A binder for this site has to cover an uneven surface, where nonpolar side chains on the target's helices lie among charged and polar groups. The chemical problem is to bury the former without leaving the latter cut off from water or a partner. The target is a family 2 glycosyl transferase from Fulvimarina manganoxydans, and the binder is a 70-residue minibinder.

Target sequence: MLSVFMDSDRDDRQLAVSLSPLVSAAVEGVVREVVLVDRGVGAAVREVADYCGCAIVTPGDLEHAFKTARSDWLFFMEPGSRPEIGWTRTVADHIEAVRQGRASPEAARLKPAPADRPGFLRRFRDRPSPIAQGLLLKKPQAVGLAKQRGAQPLADLAKGLATRRLQAEMRAKFAPGP

Starting binder: PSEDEIAKMLLEAAIDNAELTPEEYEEAMNAAKEVKTQDEAIEVLEKYAELLKLKDPKRAARFPKGLKGR

This is the structural model for those sequences.
Amino acid sequence: MLSVFMDSDRDDRQLAVSLSPLVSAAVEGVVREVVLVDRGVGAAVREVADYCGCAIVTPGDLEHAFKTARSDWLFFMEPGSRPEIGWTRTVADHIEAVRQGRASPEAARLKPAPADRPGFLRRFRDRPSPIAQGLLLKKPQAVGLAKQRGAQPLADLAKGLATRRLQAEMRAKFAPGP
Amino acid sequence: PSEDEIAKMLLEAAIDNAELTPEEYEEAMNAAKEVKTQDEAIEVLEKYAELLKLKDPKRAARFPKGLKGR
Repeated sequence: MLSVFMDSDRDDRQLAVSLSPLVSAAVEGVVREVVLVDRGVGAAVREVADYCGCAIVTPGDLEHAFKTARSDWLFFMEPGSRPEIGWTRTVADHIEAVRQGRASPEAARLKPAPADRPGFLRRFRDRPSPIAQGLLLKKPQAVGLAKQRGAQPLADLAKGLATRRLQAEMRAKFAPGP
Repeated sequence: PSEDEIAKMLLEAAIDNAELTPEEYEEAMNAAKEVKTQDEAIEVLEKYAELLKLKDPKRAARFPKGLKGR
């Protein structure tokens, strides 16, 4: 059902935090693959990727990676973010509704977890990442974004994209302390 | 990190993500901190599988190859 893409750097702990629910979703048959986009991965991240069975691609190959993704639906997320338990049912139901013509095929995001307070986020100059709550989209749309915007980070590919909200929560990545 | 360290890291992540009460979190995380091997991580996953909402803890813990074959 899903091919998950994450921009990954050297931080193998944030990767592991995200991989835990994704491995469970793969056991359920909802996540078909996890693909890391190499934004400066190191040996530690490569070892975690090998252990879990993640593919690693270079940013310059992103259009090809989207075209050859094993699923027709792609899910962009940030390392360190985690969907709530039960999110796989919400995503699978949406995919089926789109297939049956009961829902729009436009891109979708999960909703923020209660701990990710919207008013607190608006106190910062920088807006939250466009994919902080994930981004579910069909492969042709992702390929089109990569053609138009090139090897940019996934969040930048998603910038300004119209989306709908699904009724499952995503916890954003933990911000580092001082 | 070795496979044993990665398995422990994934176990700790599962505990963090499971939305446990403080008492449940402390119990599970204390057990996880004593884990030294992949097999021990699987034993903790199995012991706490219902708390962690795991459908197949042996596959989840040993699923390093599962994403490759999908």

However plausible they look, the structures and binding effects here are all computed, not measured. Each variant is compared with its parent, the best design up to that point.

## Methionine 9 to valine

Problem: Compared with the parent, does M9V improve binding?

Solution: No, predicted binding declines sharply. In the binder's first helix, M9 lies against target R13 and A16. With valine there is no reliable model of the complex. A short, branched side chain probably lacks methionine's reach, and it is also less suited to a helix. The starting design remains the parent.

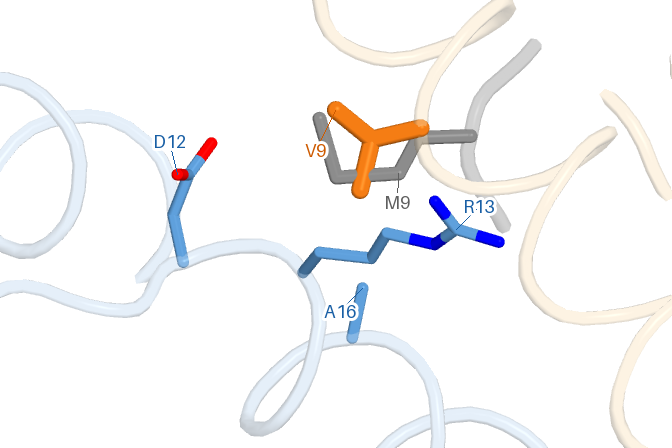
M9V, with the old side chain in gray, the new one in orange, and target D12, R13 and A16 in blue. Only one of the repeated predictions is pictured each time, with dashes for its possible hydrogen bonds; a bond that most other predictions lack is treated as absent in the text.

## Isoleucine 6 to glycine

Problem: In short, what is the expected effect of I6G?

Solution: It is expected to diminish binding greatly. Binder I6, also in helix 1, nestles against target E47, V48 and Y51, whereas the variant finds no convincing placement. Glycine removes the side chain and loosens helices, and either effect could explain the loss. I6 stays.

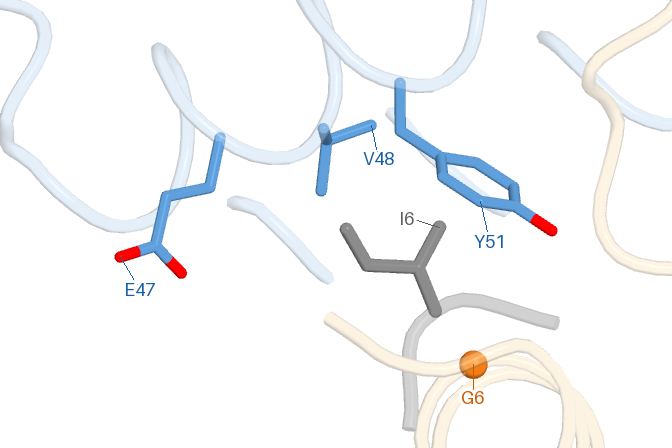
I6G beside target E47, V48 and Y51.

## Glutamate 19 to asparagine

Problem: What is the verdict on E19N?

Solution: Neutral, by prediction. This binder loop residue only grazes target E84, whether it is charged or not. Elsewhere, binder K65 gains a salt bridge to target D50 and hydrogen bonds to the backbone of target D50 and Y51, but these bring no clear advantage. The mutation is not kept.

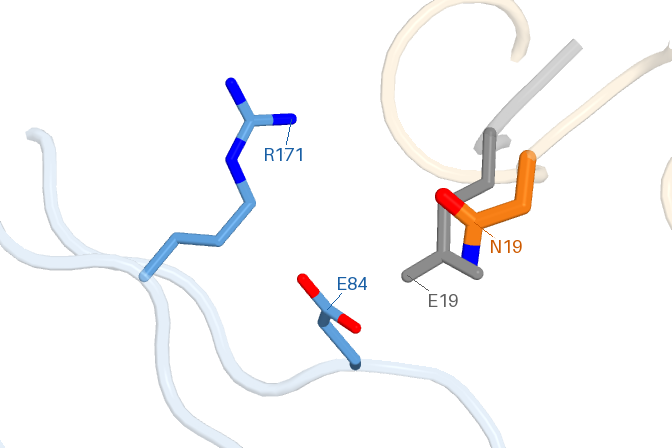
E19N with target E84 and R171.

## Alanine 13 to leucine

Problem: What should we expect if the binder carries A13L?

Solution: Expect much weaker binding. From helix 1, A13 lightly brushes target A16, V17 and S20. Leucine might seem able to close that gap, yet the variant has no dependable bound arrangement. The space may admit only a small side chain, and the parent keeps its alanine.

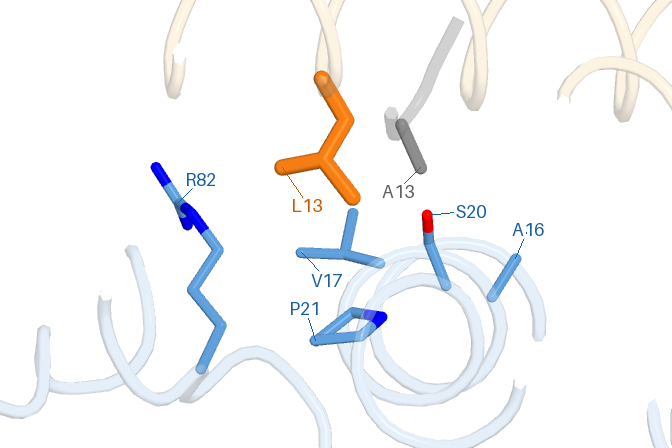
A13L among target A16, V17, S20, P21 and R82.

## Alanine 14 to isoleucine

Problem: Does A14I weaken the interaction?

Solution: Yes, the predicted interaction is far weaker. The backbone of binder A14, in helix 1, forms a hydrogen bond with target S20. The variant cannot be placed with confidence, perhaps because a bulky, branched side chain prevents such a close approach or disturbs the binder's own packing. The parent is unchanged.

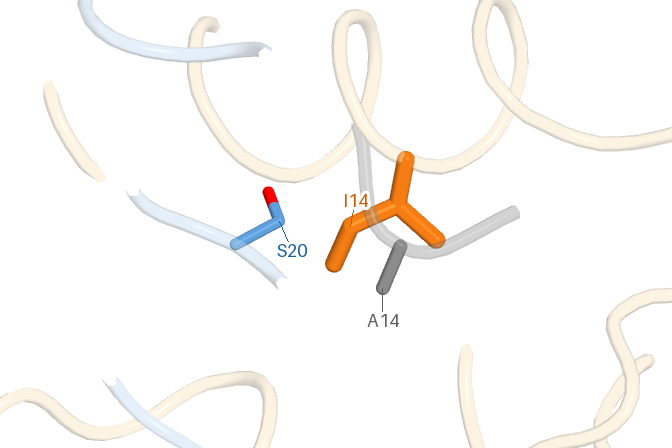
A14I next to target S20.

## Lysine 68 to arginine

Problem: Does K68R help, hurt or make no difference?

Solution: It makes about no difference to computed binding. In helix 5, K68 rests on target G53 and makes backbone hydrogen bonds to target G53 and R70. Arginine only skims target C52 and G53, and binder L67 also leaves that glycine. In exchange, binder K65 and G66 form backbone hydrogen bonds with target Y51 and C52, and binder A13 meets target V17. The gains and losses plausibly cancel, and K68 stays.

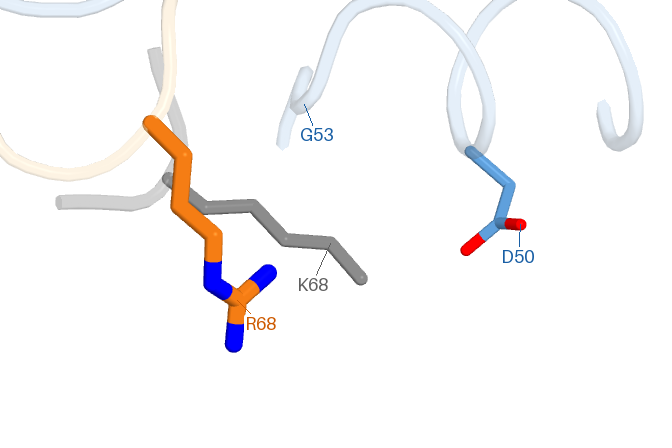
K68R with target D50 and G53.

## Proline 64 to lysine

Problem: Set against the parent, does the P64K variant bind better?

Solution: Yes, predicted binding improves. Both residues lean on target Y51 from helix 5, so the differences lie elsewhere. Binder A13 and D56 gain packing against target V17 and V27, respectively, and binder K65 hydrogen-bonds to the backbone of target D50, while binder K68 loses its packing on target G53. Removing proline's constraint may let the binder settle more favorably. This variant becomes the parent.

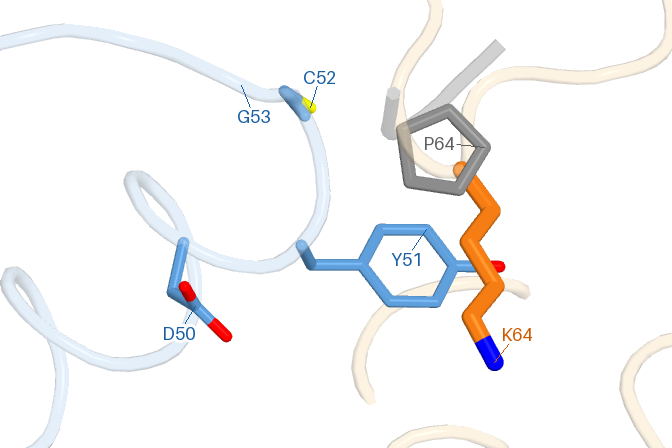
P64K alongside target D50, Y51, C52 and G53.

## Phenylalanine 63 to proline

Problem: Briefly, how is F63P expected to affect binding?

Solution: It is expected to enhance binding. In helix 5, F63 contacts target S20 and V23, while proline sits against V23, Y51 and C52. The backbone of binder A61 also gains a hydrogen bond to target Y51. Binder N17 gives up contacts with target V17 and R82, and binder Q38 no longer packs against target Y51. The compact ring may draw this segment closer to the tyrosine, outweighing those losses. The parent now carries F63P/P64K.

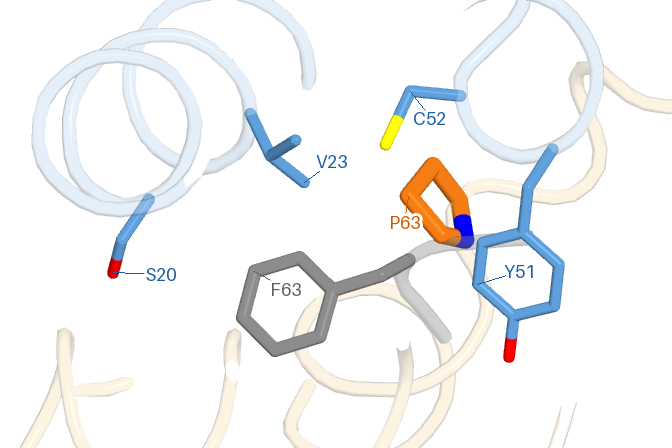
F63P with target S20, V23, Y51 and C52.

## Leucine 10 to phenylalanine

Problem: And the verdict on L10F?

Solution: Strongly detrimental, as modelled. From helix 1, L10 touches target Y51 and C52. Phenylalanine keeps C52 but trades Y51 for target A16, L19 and S20. Meanwhile, binder M9 loses target D12 and R13, and binder A14 loses its hydrogen bond to target S20. The larger ring seems to make its contacts at the expense of the helix's seating. L10 is retained.

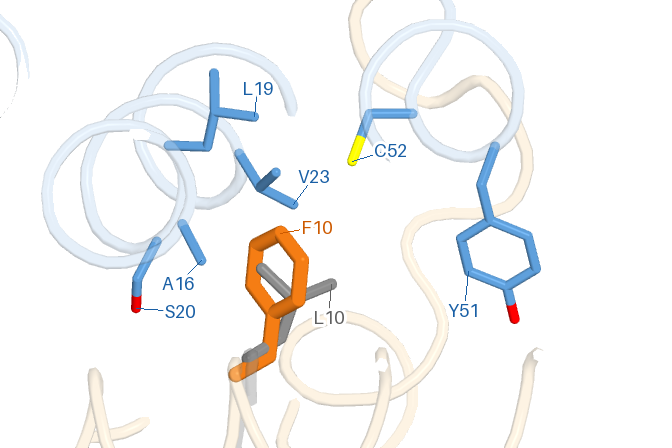
L10F among target A16, L19, S20, V23, Y51 and C52.

## Aspartate 56 to valine

Problem: What would we expect from D56V?

Solution: Expect far weaker binding. Binder D56, in a loop, rests against target V27, which valine hardly reaches despite being nonpolar. Binder D16 and N17 lose hydrogen bonds to target R171. New packing by binder N17 on target R82 and binder K55 on target V27 does not compensate, nor does separating binder E19 from the like-charged target E84. Aspartate may help shape the loop, and it stays.

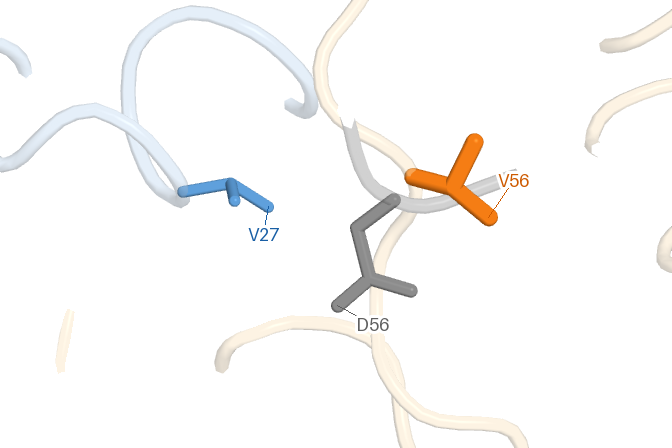
D56V beside target V27.

## Alanine 61 to lysine

Problem: Does A61K loosen the binder's hold on the target?

Solution: Yes, it greatly weakens the predicted interaction. This helix 4 position keeps its backbone hydrogen bond to target Y51. Binder Q38 regains packing on that tyrosine, while binder D56 loses target V27. These modest shifts do not explain so large a drop. The mutation is discarded.

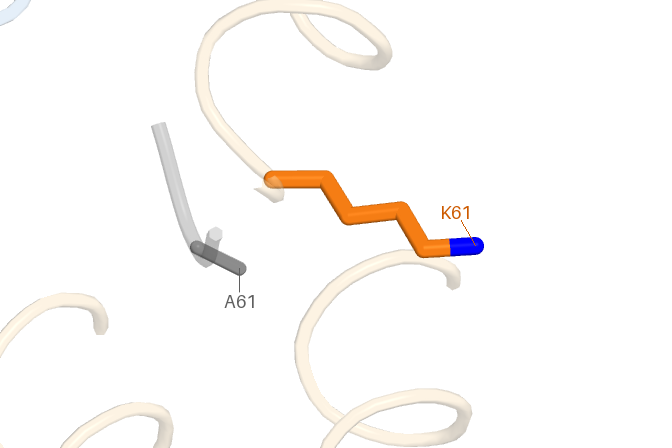
A61K, with no target residue near enough to be drawn.

## Leucine 10 to arginine

Problem: How does L10R rate: helpful, harmful or neutral?

Solution: Very harmful to predicted binding. Where leucine fits against target Y51 and C52, arginine leaves no trustworthy model of the complex. Burying its charge is probably costly, and together with L10F the result suggests little room for anything larger than leucine. The parent stands.

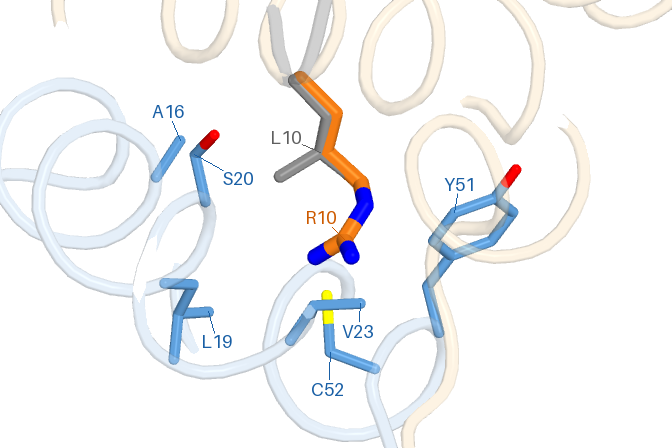
L10R, with the variant laid onto the parent's pose, near target A16, L19, S20, V23, Y51 and C52.

## Lysine 53 to phenylalanine

Problem: Is binding better with K53F than in the parent?

Solution: No, predicted binding falls steeply. K53, in a binder loop, lies against target I85. An aromatic ring might appear a good partner for isoleucine, but the variant has no well-defined place on the target. Lysine may suit this spot because its flexible chain can pack while its charged tip stays in water. K53 remains.

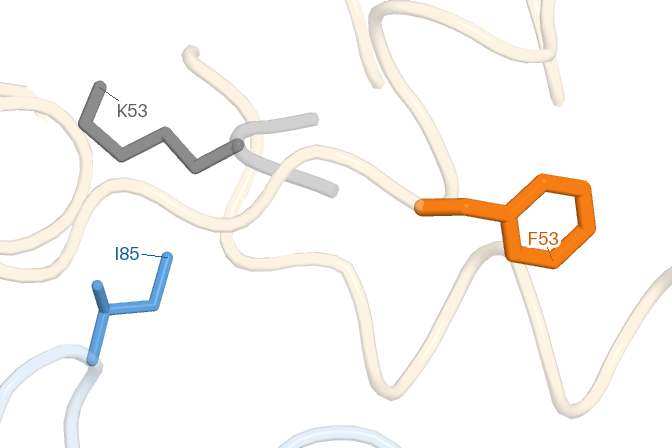
K53F, with the variant laid onto the parent's pose, beside target I85.

## Isoleucine 6 to valine

Problem: What effect is expected of I6V?

Solution: It is expected to diminish binding severely. Valine still touches target V48 and Y51 but loses E47. Further along helix 1, binder M9 leaves target R13, and binder A14 and N17 lose hydrogen bonds to target S20 and R171, although N17 gains one to the backbone of target V17. As with I6G, the helix appears to need isoleucine's full length to sit well. I6 is kept.

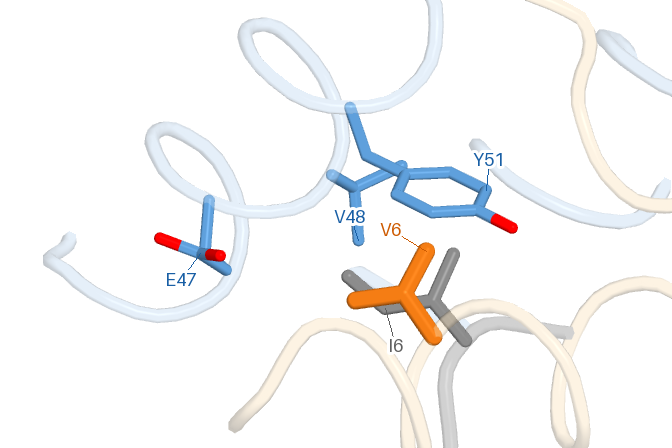
I6V with target E47, V48 and Y51.

## Aspartate 16 to glycine

Problem: What verdict does D16G receive?

Solution: Beneficial, by prediction. In helix 1, D16 makes a backbone hydrogen bond to target R171, whereas glycine only brushes target R171, G177 and P178. Binder N17 swaps its hydrogen bond to R171 for packing on target R82. The contacts do not readily explain the gain, though removing a charged side chain might ease crowding near the target loop. The variant becomes the parent, carrying D16G/F63P/P64K.

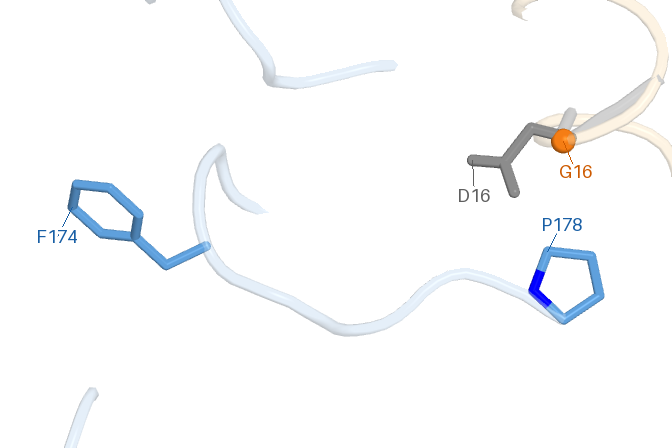
D16G near target F174 and P178.

## Proline 63 to phenylalanine

Problem: What should we expect if P63F is applied to this parent?

Solution: Expect much weaker binding. Proline in helix 5 contacts target V23, Y51 and C52. The restored phenylalanine holds only Y51, through packing and a backbone hydrogen bond, and the binder adopts a different pose. This agrees with F63P in suggesting that the smaller ring fits the patch better. P63 stays.

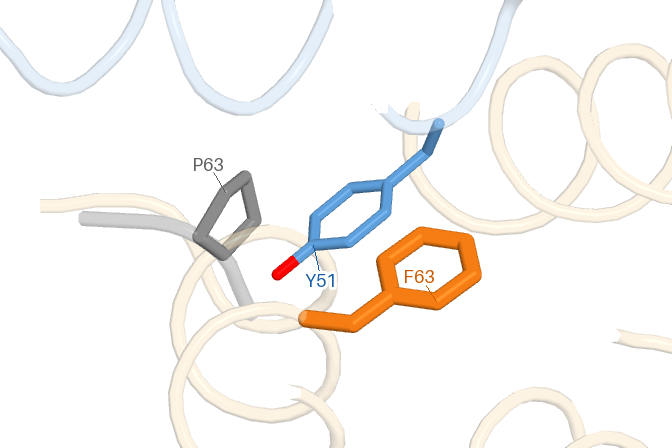
P63F beside target Y51, with the parent binder laid onto the new pose.

## What the target wants

The best design carries D16G/F63P/P64K. It is predicted to bind far better than the starting design, and its interface is modelled with confidence.

Final binder: PSEDEIAKMLLEAAIGNAELTPEEYEEAMNAAKEVKTQDEAIEVLEKYAELLKLKDPKRAARPKKGLKGR

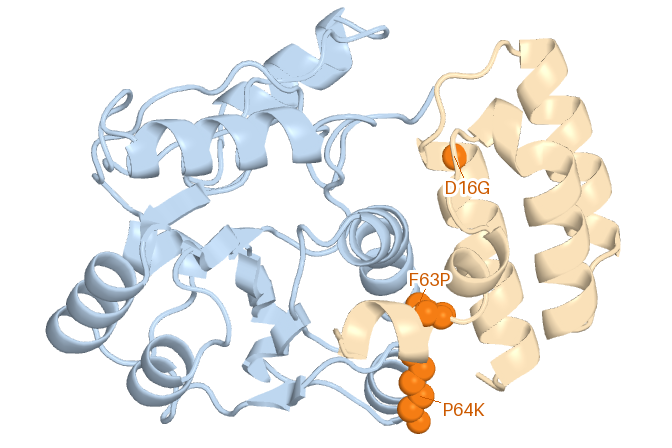
The whole final complex, with the target in pale blue, the binder in pale orange and the side chains that differ from the start as orange spheres.

The predictions favor a binder that surrounds target Y51. Binder E3, I6, L10 and P63 pack against it, while binder Q38 and the backbone of A61 supply hydrogen bonds. Binder P63 and L67 extend the nonpolar contact over target V23 and C52, and binder D56 and R59 cover target V27.

Along the binder's first helix, the favored side chains are closely matched to their space: isoleucine at 6, long and flexible methionine at 9, leucine at 10, small alanines at 13 and 14, and glycine at 16. Toward the other end, the predictions prefer proline to phenylalanine at 63 and lysine to proline at 64.

They disfavor shortening binder residues 6 or 9, enlarging 10, 13, 14 or 61, and replacing the charged loop residues K53 and D56 with the nonpolar ones tried, even though both face nonpolar target residues. E19N and K68R make little difference. On this surface, predicted binding seems to depend more on side-chain size and backbone shape than on added hydrophobicity.